# Fitting a helical minibinder to an EVE domain

The site on this EVE domain-containing protein from Gammaproteobacteria posed a problem of mixed chemistry. Its strands carried aromatic and small polar side chains, while the neighbouring loops put lysines among acidic residues. A binder had to cover the rings without stranding a charge or a hydrogen-bonding group. The structures and binding effects described here are all model predictions, not experimental findings.

Target sequence: MNYWIFQCKKEKYDISSSEVLFSGMTGWWKANQYRSDMSVGDVVFFWLAGDAHYRGIYGRGEITSKPYQWQSESKKGYSVDVICSRRLDQPILATDVKSVRDLANIQILNMPMGSNFLLSKSEGLILEELFANRVKEQDHER

Starting binder, 77 residues: SEEADRELAADLLDFAERLQHILDDAKAGKATYNKRISAIDLLKYLIGKAKEPKIKARLESILSEMEKVHAEIEAAQ

The predicted pose of the binder on its target:
């Protein structure tokens, strides 16, 4: 089982909106050159690129399909299907991620080119814990 | 900018083709509850971004059909 960060741009797919990303949401994402490492059940953290005020993780989900080819009149490439298992009301900002020592050097923080970022197992487990703690905080505030 | 507007239009046309495919699946009984709801919400979001009337109308037509198909499936439960 692998852990991923899937990145999108606010102007193209604004996952800061709960209409776009919500618990139970099913959708698709670009699968880049690392798609051979993608399997059903892999964990995905949904990352919004851009300004420091909103850059970060807005949800967690899972890959629900093998990589498949998609072609339209305007685009051709590979995709995987995903489901969002949990959305965050308050994101884990990139600055929050960087403040965790064992996450401070993950690729997306310093070299954020691309749609898919493979995490090490230890990075994935630490990020799962950070995510779970944020969910607990938000559930208590309700 | 004109470049940003062209990129948006191309992205929306690709979304429209994918969403049409999901609608076709829903008509064939191959789309789950979550897939239908996700498509409806995405359509509403994309309609709000559309600048070109033809693209907006295409997305609105898909949304109208998807909502109808979704309602028919739910009523049959």
């Amino acid at each position: 089982m692998n852990y991923w960060i899937f990145q999108c741009k606010k102007e193209k797919y604004d996952i800061s909106s709960s209409e776009v990303l919500f618990s139970g949401m099913t959708g698709w994402w670009k699968a880049n050159q690392y798609r051979s490492d993608m399997s059903v059940g892999d964990v995905v953290f949904f990352w919004l690129a851009g300004d420091a005020h909103y850059r970060g993780i807005y949800g967690r989900g899972e890959i629900t399909s093998k990589p498949y080819q998609w072609q339209s009149e305007s685009k051709k490439g590979y995709s995987v299907d995903v489901i969002c298992s949990r959305r965050l009301d308050q994101p884990i900002l990139a600055t929050d991620v960087k403040s965790v020592r064992d996450l401070a050097n993950i690729q997306i923080l310093n070299m954020p080119m691309g749609s898919n970022f493979l995490l090490s197992k230890s990075e994935g487990l630490i990020l799962e814990e950070l995510f779970a703690n944020r969910v607990k905080e938000q559930d208590h505030e309700r | 900018s004109e470049e940003a507007d062209r990129e948006l239009a191309a992205d929306l046309l690709d979304f429209a083709e994918r969403l049409q495919h999901i609608l076709d699946d829903a008509k064939a009984g191959k789309a789950t509850y979550n897939k239908r709801i996700s498509a409806i919400d995405l359509l509403k979001y994309l309609i709000g971004k559309a600048k070109e009337p033809k693209i907006k109308a295409r997305l609105e037509s898909i949304l109208s059909e998807m909502e109808k198909v979704h309602a028919e499936i739910e009523a049959a439960q």

In the starting model, the binder's first helix placed D11 in salt bridges with target K12 and K75. Binder D14 hydrogen-bonded to target W70 and S72, and binder R18 lay against target W28 and W70. The second helix crossed target T26, F22, Y13 and V20. Each mutant was made from the best design so far, called the reference, and compared with it. All changes were in the binder.

## N to L at position 34 and K to Q at position 35

With N to L at position 34 and K to Q at position 35, the binder was predicted to bind far more loosely. In the second helix, N34 had only brushed target G24, T26 and I83, and K35 had grazed target T26. The mutant could not be placed reliably. Such light contacts did not explain the loss, and the starting design remained the reference.

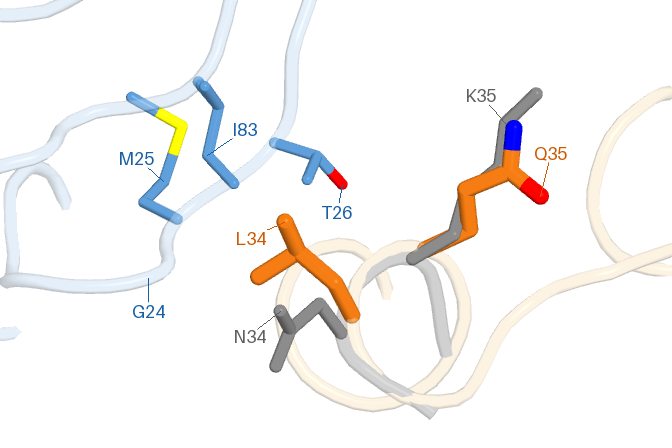
Changes at positions 34 and 35 near target G24, M25, T26 and I83, with the mutant laid onto the reference pose (old side chains gray, new ones orange, target blue). Dashes in these pictures mark polar contacts in a single prediction; the text goes by what most predictions agree on, which may be fewer bonds.

## D to I at position 41

As a result of D to I at position 41, predicted affinity was gained. Both side chains rested against target F22 from the second helix, so the partner stayed the same while the chemistry changed. Removing a carboxylate from beside an aromatic ring, on a loop that also carried target E19, plausibly relieved an unfavourable charge. This mutant became the reference.

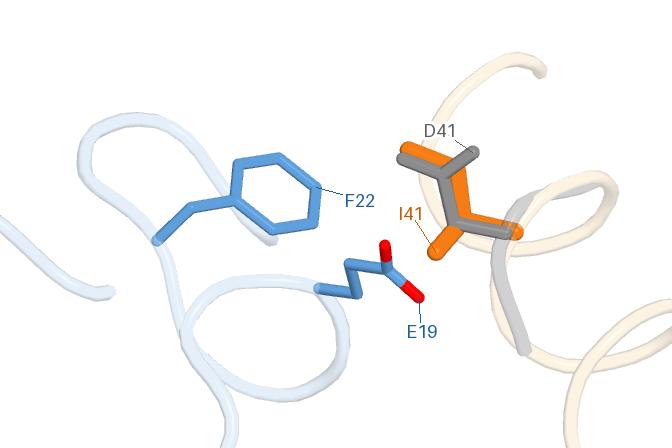
D to I at position 41, with target E19 and F22.

## D to Y at position 11 and S to Q at position 38

The modelled affinity conferred by D to Y at position 11 with S to Q at position 38 trailed far behind the reference. Binder D11 had paired with target K12 and K75, and binder S38 had hydrogen-bonded to the backbone of target T26. No dependable complex emerged. Either losing the charge or crowding the serine's place could have been responsible.

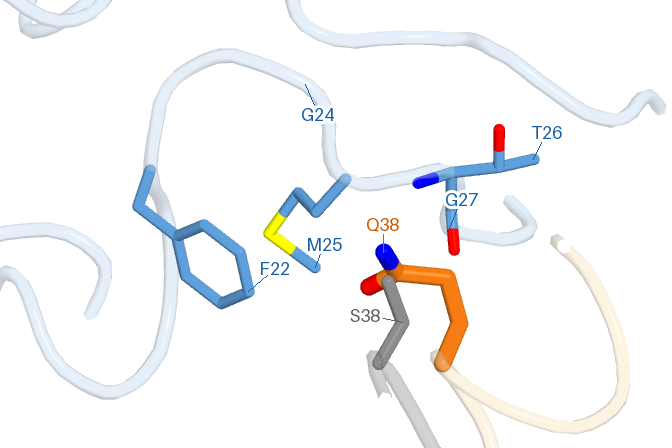
S to Q at position 38, with target F22, G24, M25, T26 and G27.

## I to N at position 41

With I to N at position 41, the binder was expected to bind about as tightly as the reference. Asparagine still touched target F22, which binder I37 now reached too, and binder Y45 added contact with target D14. Since a polar amide served about as well as isoleucine, the earlier gain probably owed more to losing the charge than to adding hydrophobic surface. The reference kept I41.

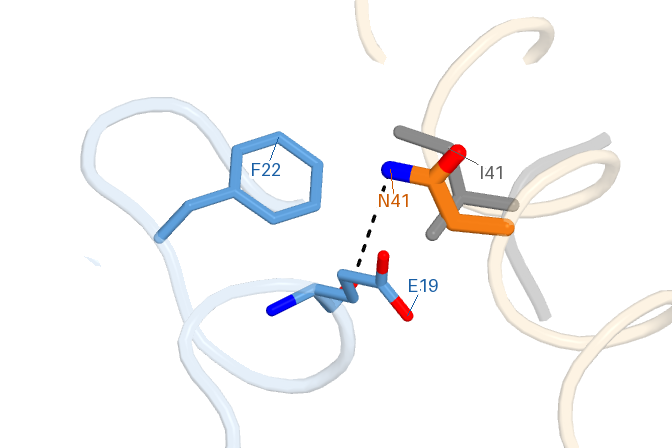
I to N at position 41, with target E19 and F22.

## F to Q at position 15 and S to A at position 61

After F to Q at position 15 and S to A at position 61, predicted affinity was essentially neither gained nor lost. Binder F15 had leaned on target W28, which glutamine only skimmed. Position 61, in the third helix, made no lasting target contact in either form. The ring at 15 therefore looked dispensable, unless the alanine compensated. Neither change was kept.

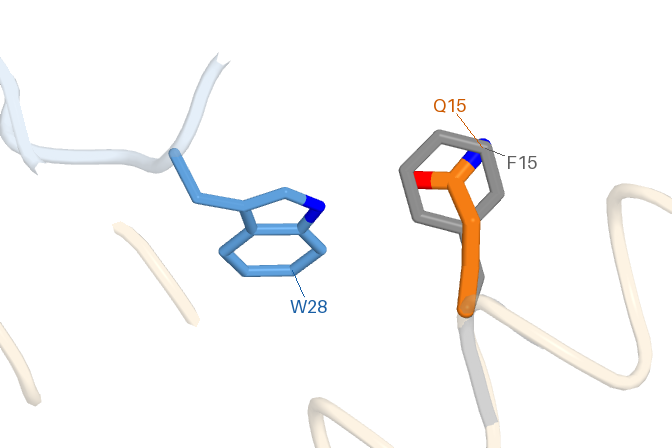
F to Q at position 15, with target W28.

## D to Y at position 11

The computed affinity conferred by D to Y at position 11 alone fell far below the reference. Tyrosine lay against target K12 and hydrogen-bonded to its backbone, but could not replace the salt bridges to target K12 and K75. Binder Y45 and K49 also lost their hydrogen bonds to the backbone of target D14 and E11, respectively. A new salt bridge from binder K35 to target D81 did not compensate. This change was enough to account for the earlier double mutant, leaving the effect of glutamine at 38 unknown.

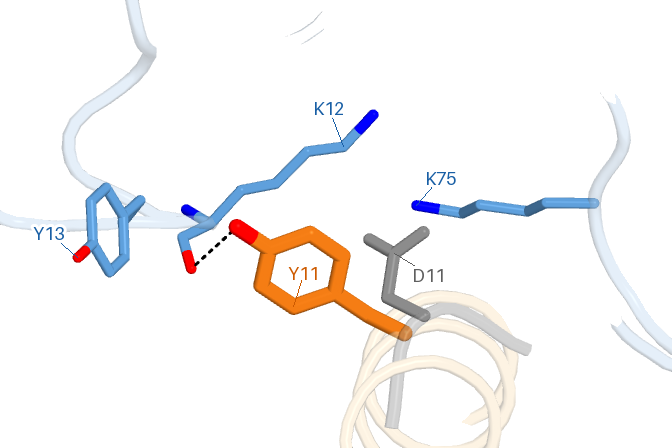
D to Y at position 11, with target K12, Y13 and K75.

## R to N at position 18

With R to N at position 18, binding was predicted to be far looser. Binder R18 had stretched along target W28 and W70 and hydrogen-bonded to target Y68 and S79. The mutant had no trustworthy placement. Asparagine can form hydrogen bonds, but presumably lacked the reach and the flat, cationic group that suit arginine to tryptophan rings.

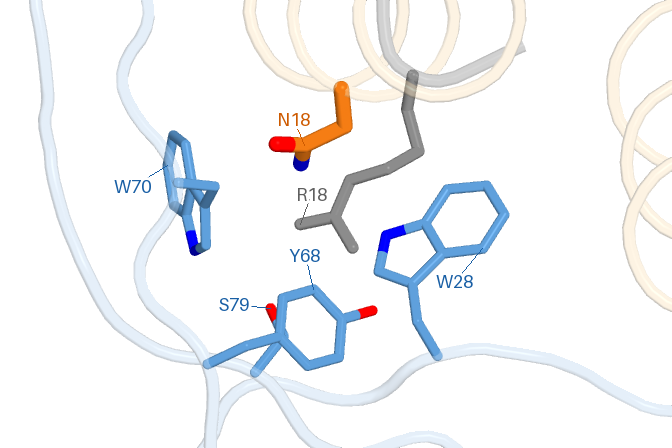
R to N at position 18, with target W28, Y68, W70 and S79.

## D to I at position 14

As a result of D to I at position 14, much predicted affinity was lost. Isoleucine still touched target W70 and K75, but could not make aspartate's hydrogen bonds to target W70 and S72. Neighbouring links went too: binder A10 to target S74, binder D11 to target K75, and binder E17 to the backbone of target E73. The aspartate appeared to hold this stretch of the first helix against the target.

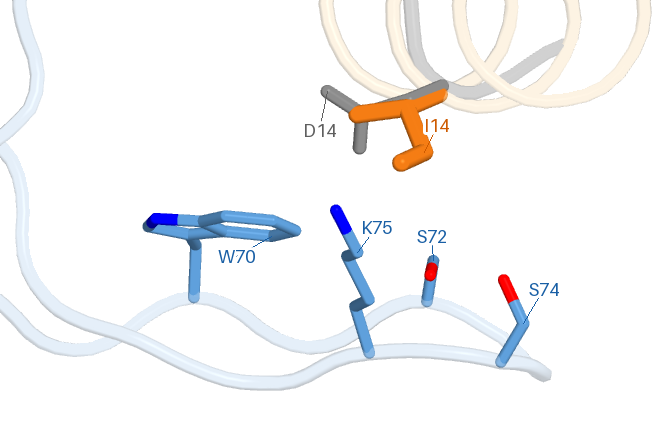
D to I at position 14, with target W70, S72, S74 and K75.

## K to Q at position 35 and I to N at position 41

The expected affinity conferred by K to Q at position 35 with I to N at position 41 was far below the reference. No reliable pose was obtained. Asparagine at 41 had been tolerated alone, so suspicion fell on losing K35, a change shared with the first mutant. It was never tested singly, however, and the lysine's faint contact with target T26 offered no explanation.

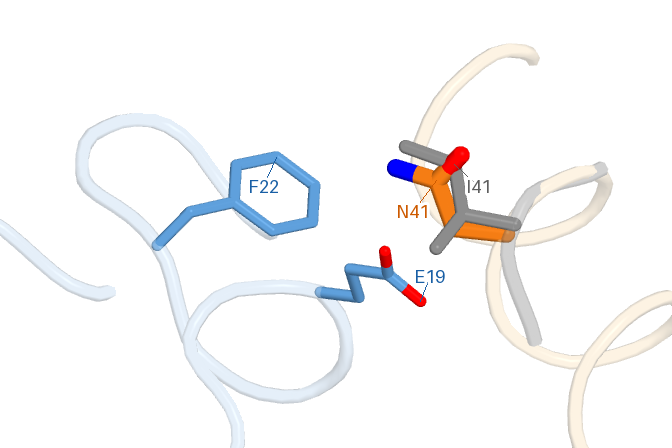
I to N at position 41 near target E19 and F22, with the mutant laid onto the reference pose.

## R to W at position 18

With R to W at position 18, the binder was modelled as binding far more loosely, and its position on the target became uncertain. Another ring might seem a natural partner for target W28 and W70. Tryptophan, though, is rigid and uncharged, and probably could not follow arginine's path to target Y68 and S79.

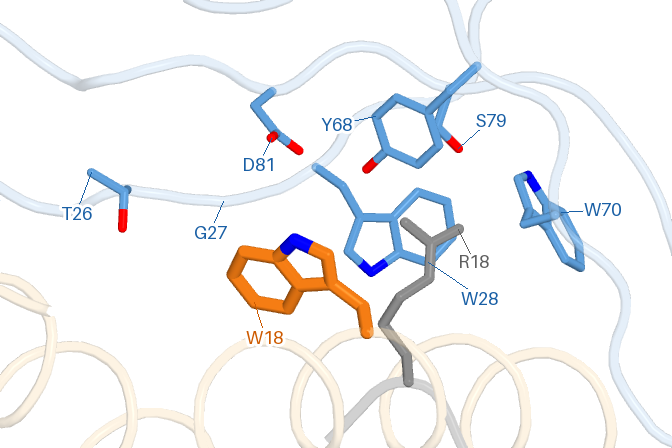
R to W at position 18, with target T26, G27, W28, Y68, W70, S79 and D81.

## R to V at position 18

Following R to V at position 18, predicted affinity dropped steeply. Valine found no consistent partner, and the binder shifted, breaking the links from its A10, D11 and D14 to target S74, K75 and W70, respectively. Small polar, large aromatic and small hydrophobic replacements had now all fared badly, suggesting that arginine's combination of length, charge and hydrogen bonding mattered.

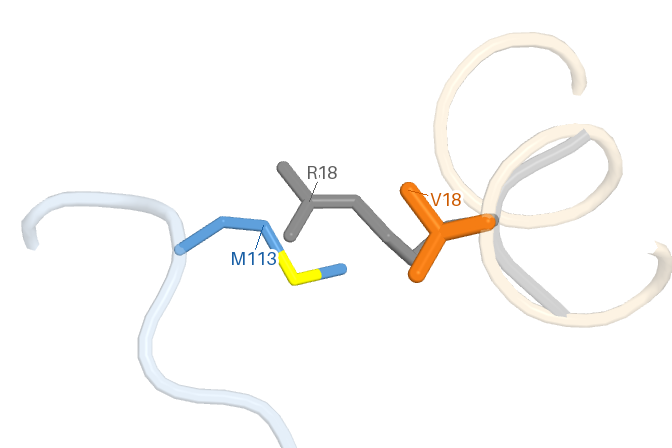
R to V at position 18, with target M113 and the old binder laid onto the new pose.

## D to S at position 11 and L to I at position 42

The predicted affinity conferred by D to S at position 11 with L to I at position 42 lagged far behind the reference. Serine traded the salt bridges for contact with target K12 and its backbone. Binder L42 had touched target Y13 and W28, whereas isoleucine met target M25 and W28 in a displaced pose. Binder D14 picked up a salt bridge to target K75 but gave up its hydrogen bonds to target W70 and S72. Losing the charge at 11 was a likely contributor, though the changes were not separated.

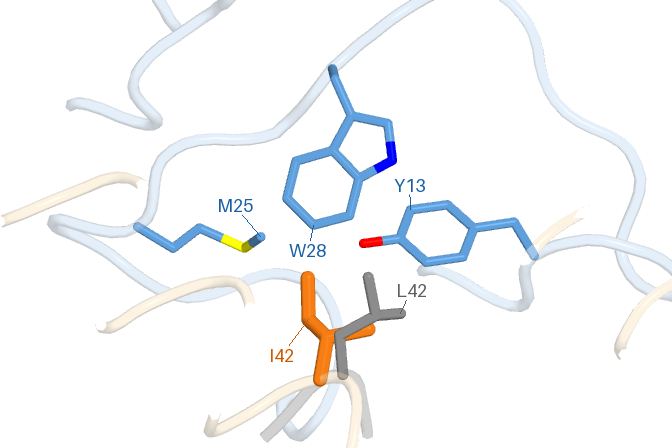
L to I at position 42, with target Y13, M25 and W28.

## E to Y at position 7 and F to W at position 15

With E to Y at position 7 and F to W at position 15, far looser binding was expected. Binder E7 had just reached target K12, and tyrosine made no persistent contact. Tryptophan at 15 kept target W28 and added target Y13. The contacts did not explain so large a loss, although weaker attraction to the target's lysines or crowding by the larger ring could have contributed.

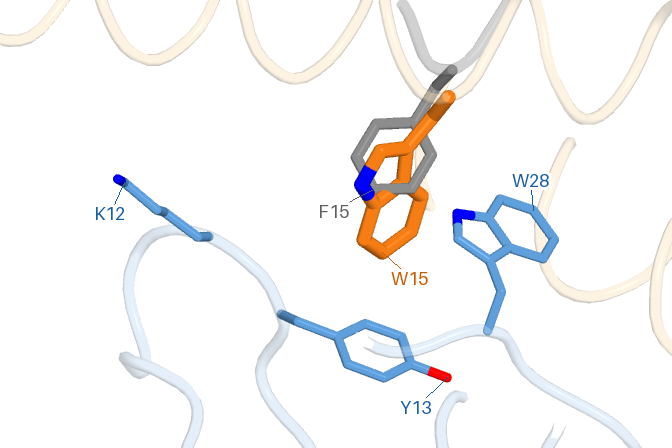
F to W at position 15, with target K12, Y13 and W28.

## D to F at position 11 and L to Y at position 42

As a result of D to F at position 11 and L to Y at position 42, computed affinity was largely lost, and no credible pose remained. Phenylalanine offered no charge to target K12 and K75, while tyrosine may have been too bulky for leucine's place against target Y13 and W28. With position 11 also altered, this said little about 42 itself.

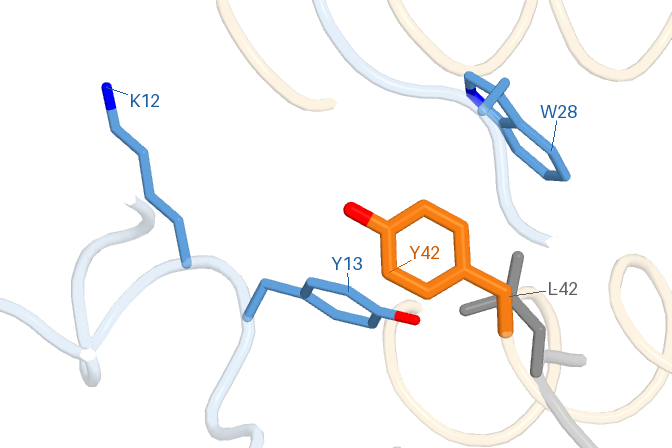
L to Y at position 42, with target K12, Y13 and W28.

## D to P at position 11

The modelled affinity conferred by D to P at position 11 fell far short of the reference, with no well-defined complex. Like the other replacements here, proline removed the charge facing target K12 and K75. Lacking a backbone amide hydrogen, it may also have distorted the first helix.

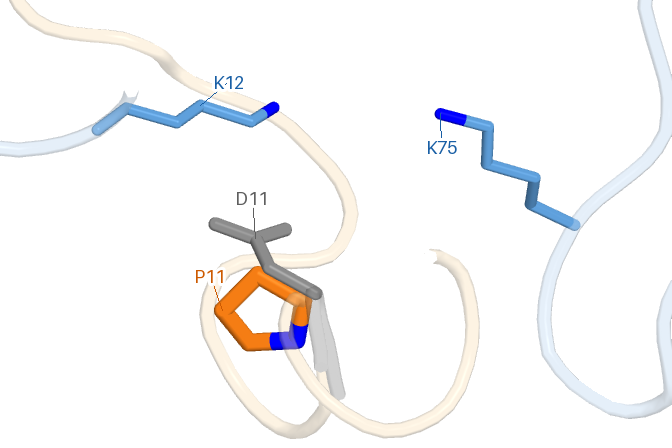
D to P at position 11, with target K12 and K75.

## L to H at position 19

With L to H at position 19, the binder was predicted to bind more loosely, though the loss was smaller than the preceding ones. Histidine, like leucine, touched target W28, but the pose moved. The salt bridges to target K12 and K75 passed from binder D11 to binder D14, and binder A10 lost its backbone hydrogen bond to target S74. A polar ring perhaps seated the helix less well than leucine did.

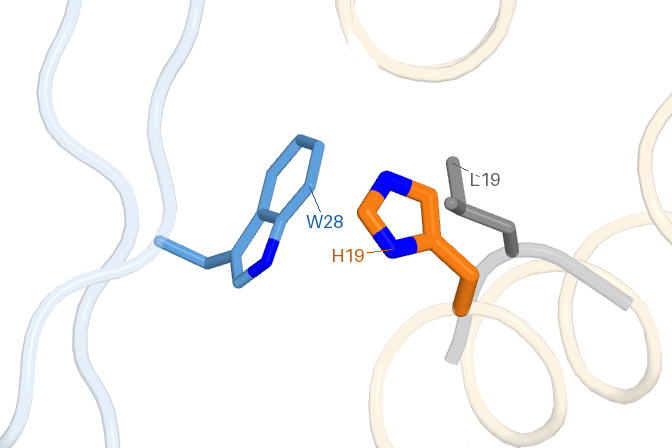
L to H at position 19, with target W28.

## D to Y at position 14 and F to I at position 15

After D to Y at position 14 and F to I at position 15, predicted affinity was sharply reduced. Isoleucine stayed against target W28. Tyrosine touched target W70 and K75 without reproducing aspartate's hydrogen bonds to target W70 and S72. The resemblance to isoleucine at 14 pointed to that position, although the change at 15 could have contributed.

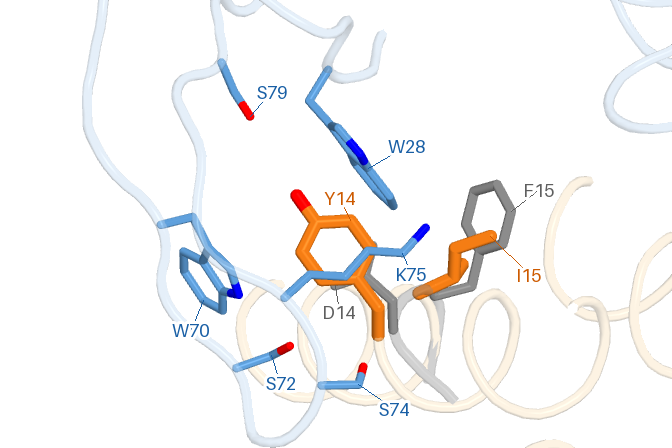
Changes at positions 14 and 15, with target W28, W70, S72, S74, K75 and S79.

## E to Y at position 17 and K to E at position 49

The affinity predicted for E to Y at position 17 with K to E at position 49 was far lower than the reference's. Binder E17 had touched target S72 and hydrogen-bonded to the backbone of target E73, despite their like charges. Binder K49 had hydrogen-bonded to the backbone of target E11. The mutant could not be positioned with confidence. Tyrosine may have sacrificed a useful bond, or the new glutamate may have repelled target E11.

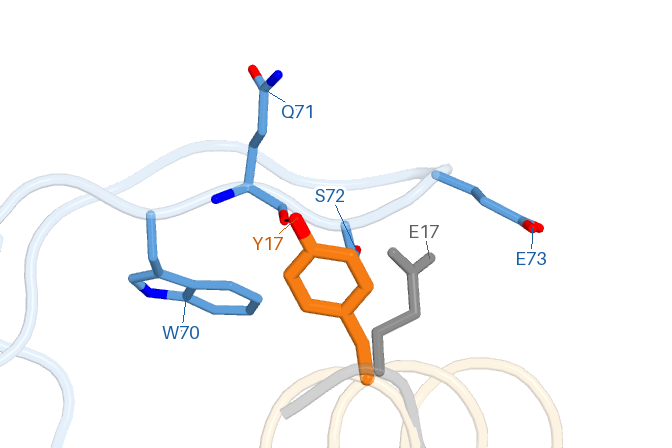
E to Y at position 17, with target W70, Q71, S72 and E73.

## F to K at position 15 and K to L at position 49

With F to K at position 15 and K to L at position 49, the binder was predicted to bind more tightly. Lysine kept the contact with target W28 and added a hydrogen bond to the backbone of target K12, plausibly using its hydrocarbon stem for one and its amine for the other. Leucine gave up K49's hydrogen bond and only grazed target E11 and K12. Binder D11 lost its salt bridge to target K12 but kept that to K75. Neither change could be credited alone, and both were carried forward.

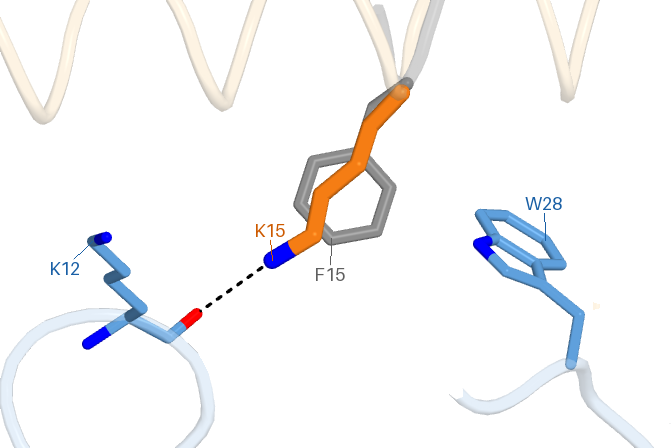
F to K at position 15, with target K12 and W28.

## The final design

That mutant was the best overall, with a confidently modelled interface and higher predicted affinity than the start. It carried F to K at position 15, D to I at position 41 and K to L at position 49.

Final binder: SEEADRELAADLLDKAERLQHILDDAKAGKATYNKRISAIILLKYLIGLAKEPKIKARLESILSEMEKVHAEIEAAQ

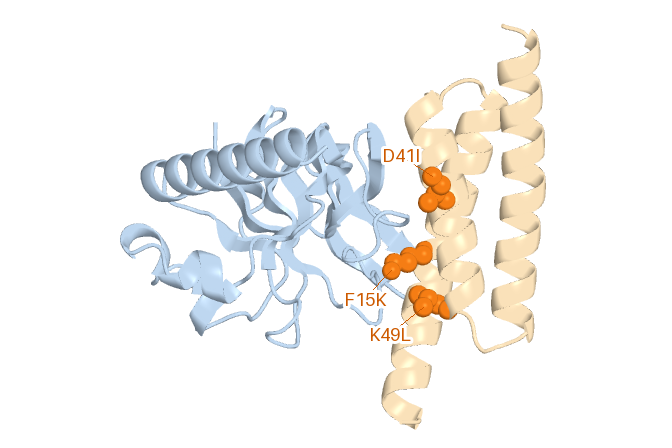
The final complex, with the target pale blue, the binder pale orange and side chains that differ from the start as orange spheres.

## What this target wants from a binder

The predictions favoured a first helix built around D11, D14 and R18. Position 11 called for an acid facing target K75, position 14 for a small hydrogen-bond acceptor at target W70 and S72, and position 18 for arginine spanning target W28 and W70 to reach Y68 and S79. Every mutant replacing any of these fared far worse, even with an aromatic substitute.

Beside target W28, the models preferred leucine to histidine at binder position 19. Position 15 needed no ring, and lysine there was favoured in combination with leucine at 49. On the second helix, position 41 did best with an uncharged side chain against target F22. Binder S38, L42 and Y45 completed the interface at target T26, Y13, W28 and V20, but their individual requirements were not established.

The predictions argued against an acid at binder position 41 and against trading the first helix's polar anchors for hydrophobic bulk. More tentatively, since these changes came only in pairs, they discouraged removing binder K35 or placing an acid at binder position 49, near target E11.